# Side-chain changes in a minibinder against RecR

The target was the recombination protein RecR from Cyanophyceae.

Target sequence: MGLCQVCFHLSATPVCEICANVNRERTTICVVADSRDVIALEKTREFSGLYHVLGGVISPMDGIGPEQLNIQSLVKRVSSQKMEEVIIAISPSIEGETTTLYVGHLLKPFTTVTRIAFGLPMGGDLEYADEVTLARALEGRRELD

Starting binder sequence: MSRKELKKLLEKLLRIFKKNGGGKDKRREFAEALLRFMISMLSDDDDDSDREIKKILAFIIFLFEWISQ

Co-folded model of the target and the binder:
């Protein structure tokens, strides 16, 4: 068991089953922090594109800078292959937000960069949501059908 | 350093980055976005842990190092 040479997802083969599948939407990449996120998103059956696994998040307190993550390989992959979209799916902690903004900064010259939406949990009370979560949810408001 | 002092520092840094817009620098956009996020984190009164303050300080250092390249 090792890492996929293309996306760095855990793989028994040099190129993982997702990267090797020609039936995938090959112009869309979802960027995640680790292989568990690939598994979680695959279980939704709502995403048919490819992945890129960074291997972590930027964490200066833990000594993890951008150069220790699979960011440069992502930039090379996106700049050489004319991607239509890169979706960043990283949890919005300070580490995750920093990583999302950093990667977005590098990729915006080459492609459309989006991020997954974050909302309040189903069944949750507004009273207990933190201020950042509420602000993001309000920003994401949509017209009622 | 207190939560209030850190928030004031971040707000001052944000003003400095906004004011120094002599070029179309994508690093400035990154810096402003990250500073705004850190300020929003400190507006939450229910978290005053020393660990979170230390993490934000480490990110300020990271930001200065990145801009200085």
């Amino acid at each position: 068991m090792g890492l996929c040479q293309v996306c760095f997802h855990l793989s028994a083969t040099p190129v993982c089953e997702i990267c090797a599948n020609v039936n995938r939407e090959r112009t869309t990449i979802c960027v995640v922090a680790d292989s568990r996120d690939v598994i979680a998103l695959e279980k939704t059956r709502e995403f048919s594109g490819l992945y890129h696994v960074l291997g972590g998040v930027i964490s200066p307190m833990d000594g993890i800078g951008p150069e220790q993550l699979n960011i440069q390989s992502l930039v090379k992959r996106v700049s050489s292959q004319k991607m239509e979209e890169v979706i960043i799916a990283i949890s919005p902690s300070i580490e995750g937000e920093t990583t999302t903004l950093y990667v977005g900064h590098l990729l915006k010259p080459f492609t459309t960069v989006t991020r997954i939406a974050f909302g309040l949990p189903m069944g949750g009370d507004l009273e207990y949501a933190d201020e950042v979560t509420l602000a993001r949810a309000l920003e994401g408001r949509r017209e009622l059908d | 350093m207190s939560r209030k002092e850190l928030k004031k520092l971040l707000e001052k840094l944000l003003r400095i980055f906004k004011k120094n817009g002599g070029g179309k620098d994508k690093r400035r956009e990154f810096a402003e976005a990250l500073l705004r996020f850190m300020i929003s984190m400190l507006s939450d009164d229910d978290d005053d842990s020393d660990r979170e303050i230390k993490k934000i300080l480490a990110f300020i250092i990271f930001l200065f190092e990145w801009i200085s390249q």

All structures and binding outcomes described here were computed rather than measured.

## The surface around target Leu101 and Pro60

The first variant, Ala33Val in the binder's second helix, left predicted binding about the same. Both side chains rested against target Leu101. Elsewhere, binder Lys26 lost its backbone hydrogen bond to target His105, binder Phe59 lost touch with target Ile58, and binder Asp44 came near the similarly charged target Glu131. The change was not kept.

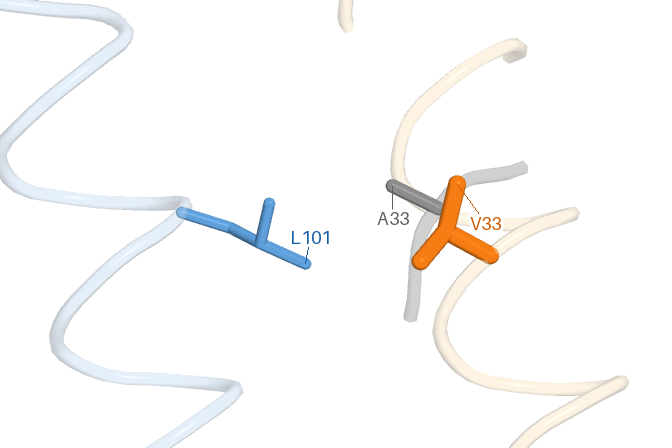
Ala33Val beside target Leu101, with the old side chain gray, the new one orange and target residues blue. The close-ups each come from a single predicted structure, whose polar contacts are dashed; a bond that most other predictions lack is treated as absent in the text.

Phe59Leu, in the binder's third helix, made the modelled interaction much weaker. The phenylalanine had lain against target Ile58, Pro60, Ile94, Glu95 and Thr98, and with leucine the binder could not be placed reliably. Leucine is also hydrophobic, but probably cannot span that surface as a flat ring does.

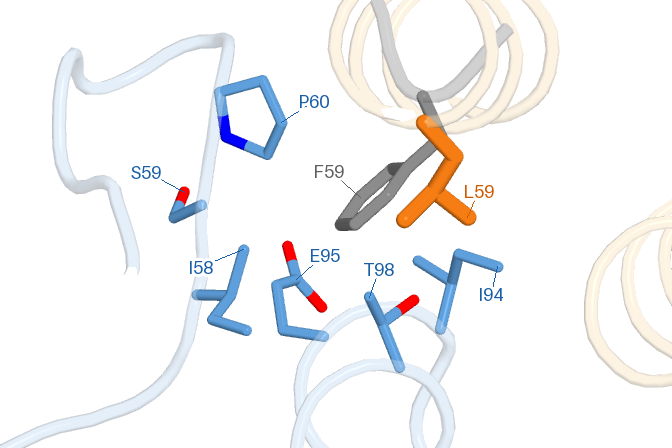
Phe59Leu laid onto the earlier design's pose, among target Ile58, Pro60, Ile94, Glu95 and Thr98.

Changing the neighbouring residue, Ala58Asp, gave a poorer predicted binder. Alanine's methyl group had fitted against target Pro60 and Met61, whereas the variant's position was uncertain. A carboxylate there would probably shed water without finding a polar partner.

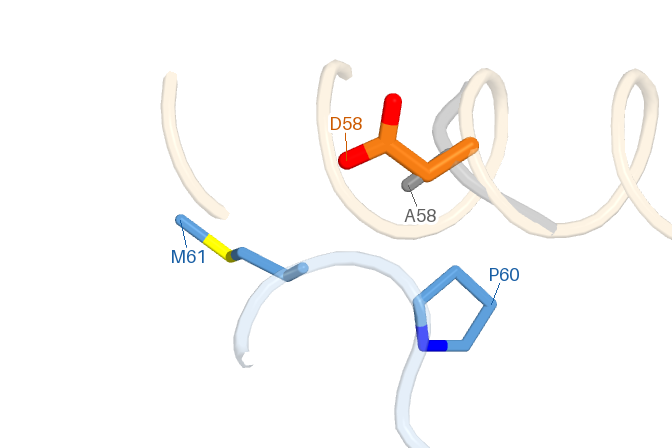
Ala58Asp next to target Pro60 and Met61.

The Phe59Val variant was expected to be a far weaker binder than the starting design, and it had no dependable binding arrangement. Valine is shorter than leucine and favors helices less. Both replacements suggested that hydrophobicity was not enough to cover the stretch from target Ile58 to Thr98.

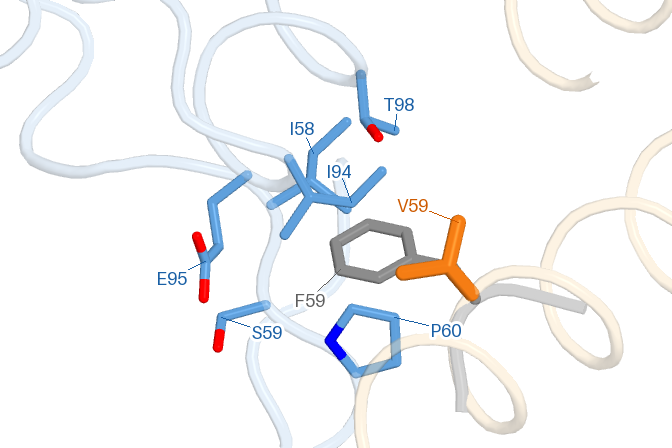
Phe59Val laid onto the earlier design's pose, near target Ile58, Pro60, Ile94 and Thr98.

## Target His105 and Glu95

With Trp66Tyr in the binder's third helix, the modelled interaction became much stronger. Tyrosine retained tryptophan's contacts with target Tyr102 and His105 and added a hydrogen bond to His105. An aromatic ring bearing a hydroxyl plausibly suited this partly polar site, although binder Lys26 lost its backbone hydrogen bond to His105 and binder Phe62 lost contact with target Thr98. This became the best design so far.

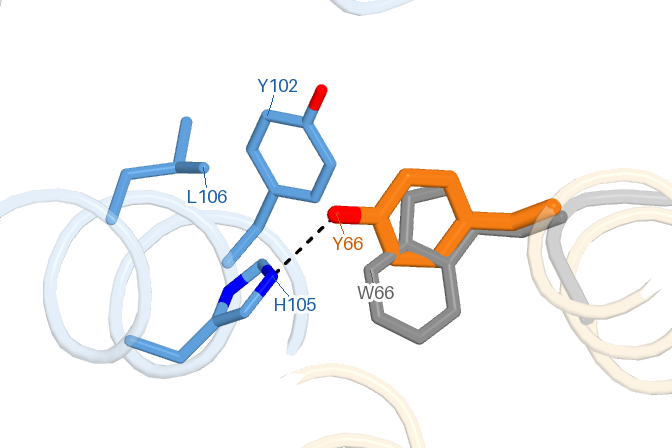
Trp66Tyr beside target Tyr102, His105 and Leu106.

Lys55Ala, made on that design, produced a much poorer predicted binder. The lysine, also in the third helix, had lain along target Met61 and Glu95 and formed a salt bridge with Glu95. Without it, no trustworthy complex emerged. Alanine removed both the charge and the long carbon chain, so either loss could have been responsible.

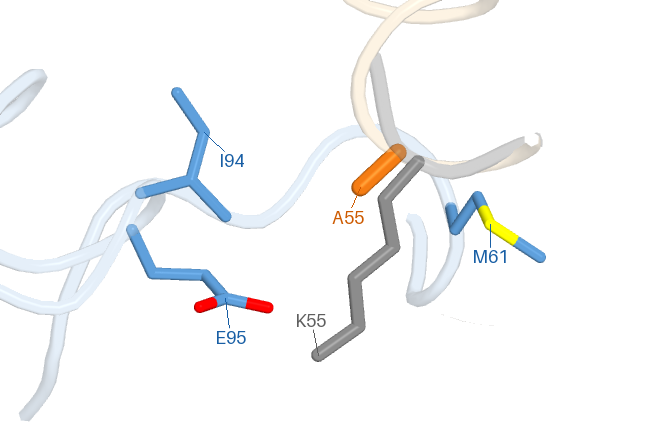
Lys55Ala laid onto the earlier design's pose, near target Met61, Ile94 and Glu95.

## The patch by target Pro66, and nearby Ile94

Phe62Val weakened the modelled interaction sharply. From the binder's third helix, the ring had reached target Ile58, Pro60 and Pro66, while the valine variant could not be positioned with confidence. Proline rings pair well with aromatic faces, which a short, branched side chain probably could not imitate.

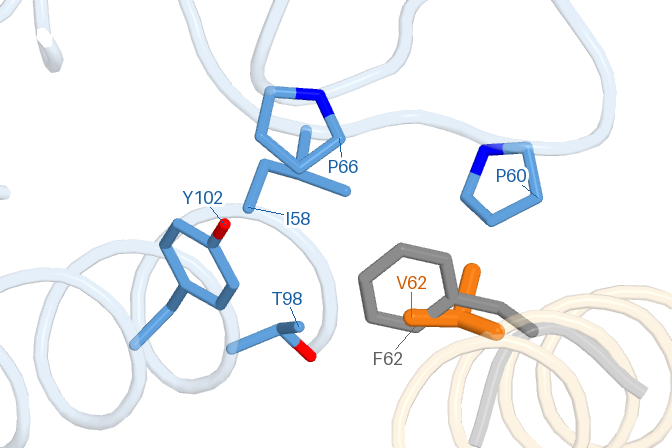
Phe62Val laid onto the earlier design's pose, facing target Ile58, Pro60 and Pro66.

Phe62Trp gave a better predicted binder. Tryptophan held on to target Ile58, Pro60 and Pro66 and also reached Thr98 and Tyr102. Its larger ring apparently bridged the proline-containing patch and the adjacent target helix. The change joined Tyr66 in the best design so far.

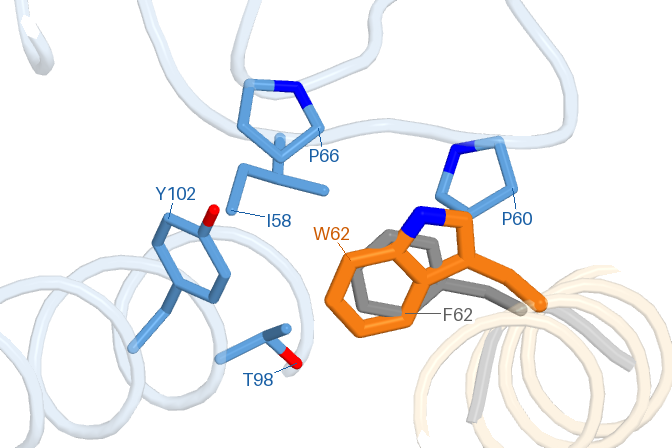
Phe62Trp among target Ile58, Pro60, Pro66, Thr98 and Tyr102.

Predicted binding hardly moved with Met41Ile, in the binder's second helix. Either residue touched target Ile94, suggesting that this hydrophobic contact tolerated both a flexible and a branched chain. Methionine stayed.

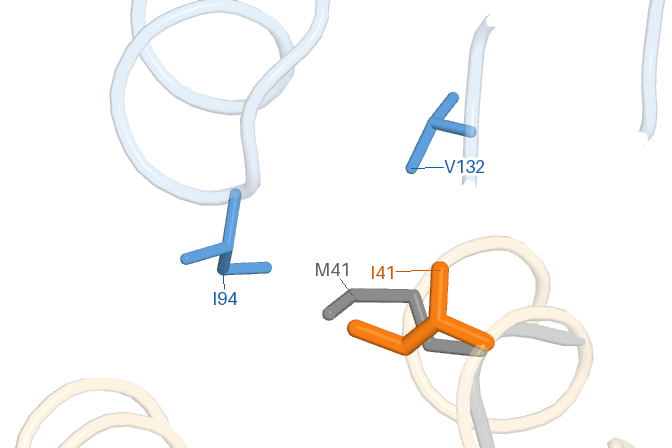
Met41Ile near target Ile94 and Val132, with the old binder laid onto the new pose.

## Around target Tyr102, and the binder's first helix

Tyr66Asn was expected to make a much weaker binder than the best design so far. Tyrosine had contacted target Tyr102 and hydrogen-bonded to His105, but with asparagine the placement became unreliable. Asparagine can form hydrogen bonds too, yet it probably lacked the necessary reach and ring surface.

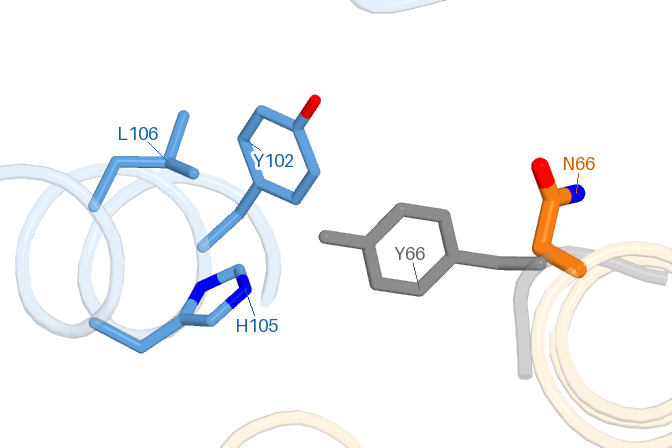
Tyr66Asn laid onto the earlier design's pose, near target Tyr102, His105 and Leu106.

Ile16Gln, in the binder's first helix, made no real difference to the modelled interaction. Neither residue touched the target consistently, which likely explains why a switch from hydrophobic to polar mattered so little. Isoleucine was retained.

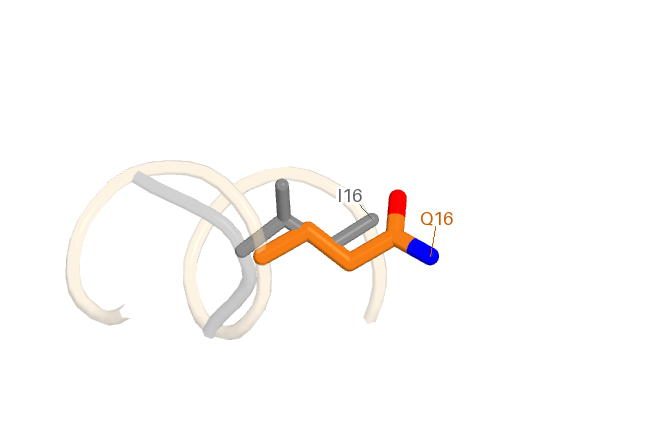
Ile16Gln with the old binder laid onto the new pose and no target residue close enough to draw.

The modelled interaction grew far weaker with Tyr66Val, and the variant had no well-defined position on the target. Valine offered neither a ring for target Tyr102 nor a hydroxyl for His105. Together with the tryptophan and asparagine results, this suggested that the site favored an aromatic ring with a well-placed polar group.

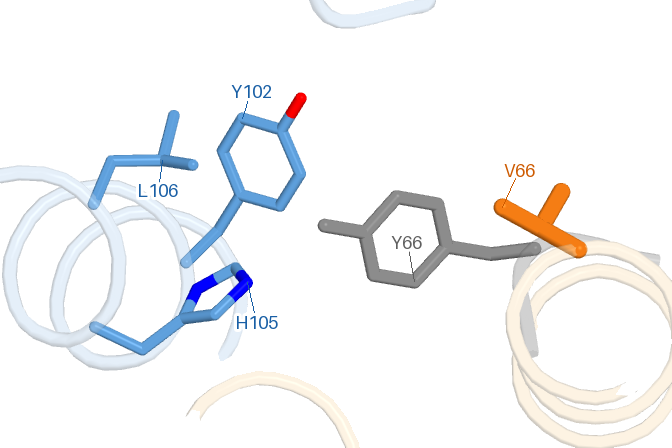
Tyr66Val laid onto the earlier design's pose, beside target Tyr102, His105 and Leu106.

Arg27His, in the binder's second helix, was neither a better nor a poorer predicted binder. Arginine had only grazed target His105, whereas histidine formed a hydrogen bond to it. However, binder Tyr66 no longer nestled against His105, so the gain and loss may have cancelled. The change was not carried forward.

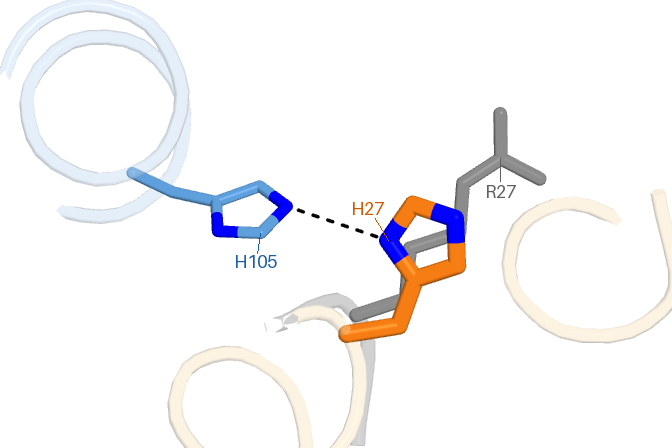
Arg27His near target His105, with the old binder laid onto the new pose.

Trp62Leu resulted in a far poorer predicted binder. Tryptophan had stretched from target Ile58, Pro60 and Pro66 to Thr98 and Tyr102, and leucine left the binding arrangement in doubt. Across the residues tried here, a broad aromatic face appeared to be what counted.

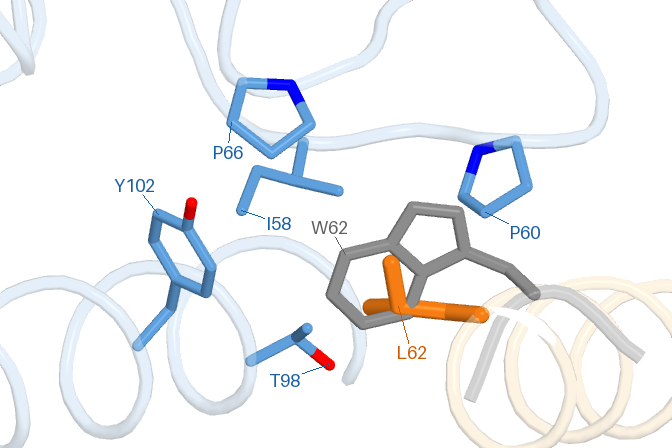
Trp62Leu laid onto the earlier design's pose, among target Ile58, Pro60, Pro66, Thr98 and Tyr102.

## The edges of the interface and a binder loop

Lys54Arg, in the binder's third helix, left the modelled interaction essentially unchanged. Both long, positively charged side chains leaned on target Met61, and arginine found no additional partner. Lysine remained.

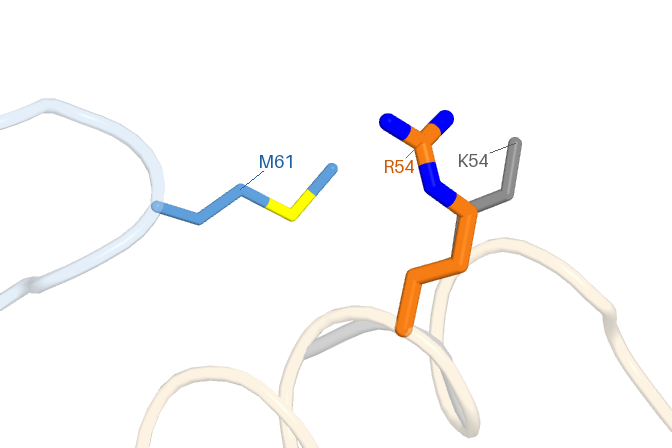
Lys54Arg beside target Met61, with the old binder laid onto the new pose.

The Lys26Pro variant was expected to be a stronger binder. In the best design so far, lysine had rested against target Pro109, while proline merely brushed His105. These contacts did not explain the gain. Proline may have stiffened the backbone near the start of the binder's second helix, where helices often accommodate it. The change was kept.

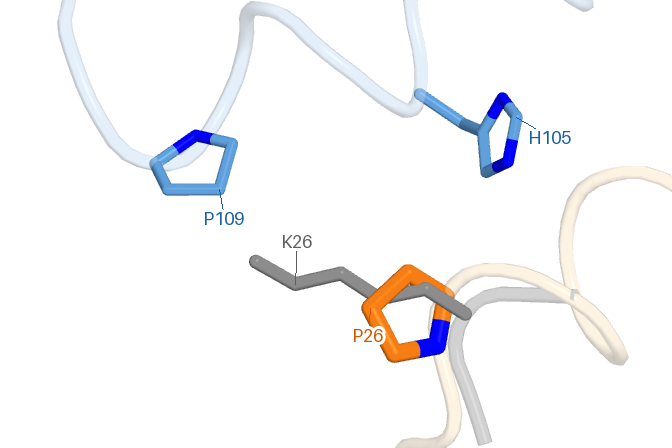
Lys26Pro near target His105 and Pro109.

Lys54Arg was then made on the design carrying Pro26, and predicted binding stayed about level. Arginine again reproduced lysine's contact with target Met61, so the two seemed interchangeable in both backgrounds. It was not adopted.

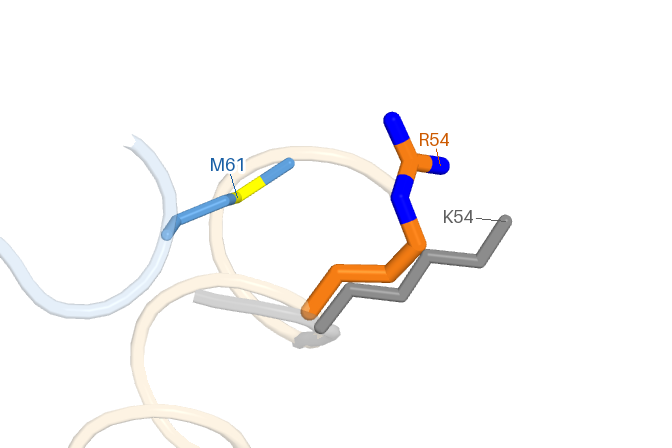
Lys54Arg in the Pro26 design beside target Met61, with the old binder laid onto the new pose.

Gly21Lys, in the loop between the binder's first and second helices, had little effect on the modelled interaction. Neither residue made lasting contact with the target, so the added charge presumably faced solvent. Glycine stayed.

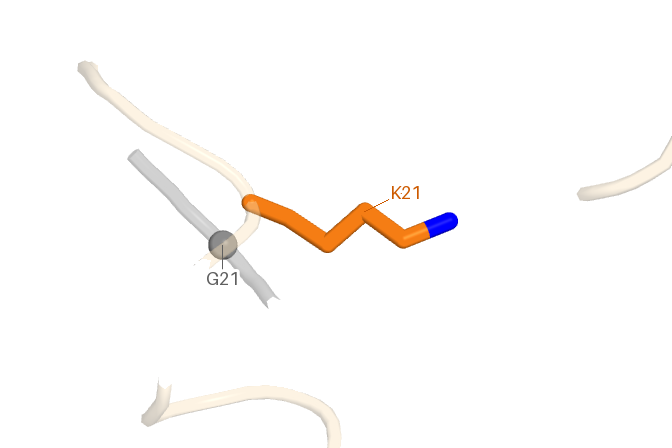
Gly21Lys, with no target residue close enough to draw.

## The whole interface

The best design overall carried Lys26Pro, Phe62Trp and Trp66Tyr. It was a far better predicted binder than the starting design, and its interface was modelled with confidence.

Final binder sequence: MSRKELKKLLEKLLRIFKKNGGGKDPRREFAEALLRFMISMLSDDDDDSDREIKKILAFIIWLFEYISQ

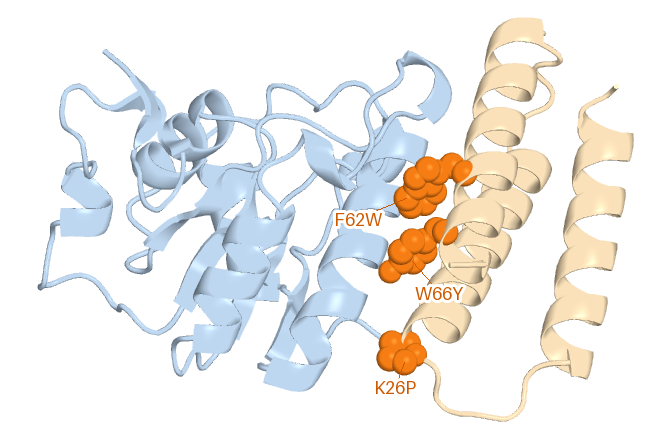
The final complex, with the target pale blue, the binder pale orange and side chains that differ from the start as orange spheres.

The predictions favored a binder whose third helix presented aromatic rings to this target. The preferred residues were phenylalanine at 59, between target Pro60 and Ile94, tryptophan at 62, reaching from target Pro66 to Tyr102, and tyrosine at 66, hydrogen-bonding to target His105. They also favored lysine at binder position 55, paired with target Glu95, and alanine at 58, against target Pro60 and Met61.

The binder's second helix added hydrophobic cover, with Phe30, Ala33 and Leu34 around target Leu101, and Phe37, Met38 and Met41 around target Ile94. Of these, only positions 33 and 41 were varied, and each tolerated another hydrophobic residue. Proline was favored at binder position 26, for uncertain reasons, while the changes at 16, 21, 27 and 54 mattered little.

The changes to avoid, according to the predictions, were smaller non-aromatic residues at binder positions 59, 62 and 66, trimming Lys55 to alanine, and placing a negative charge at 58.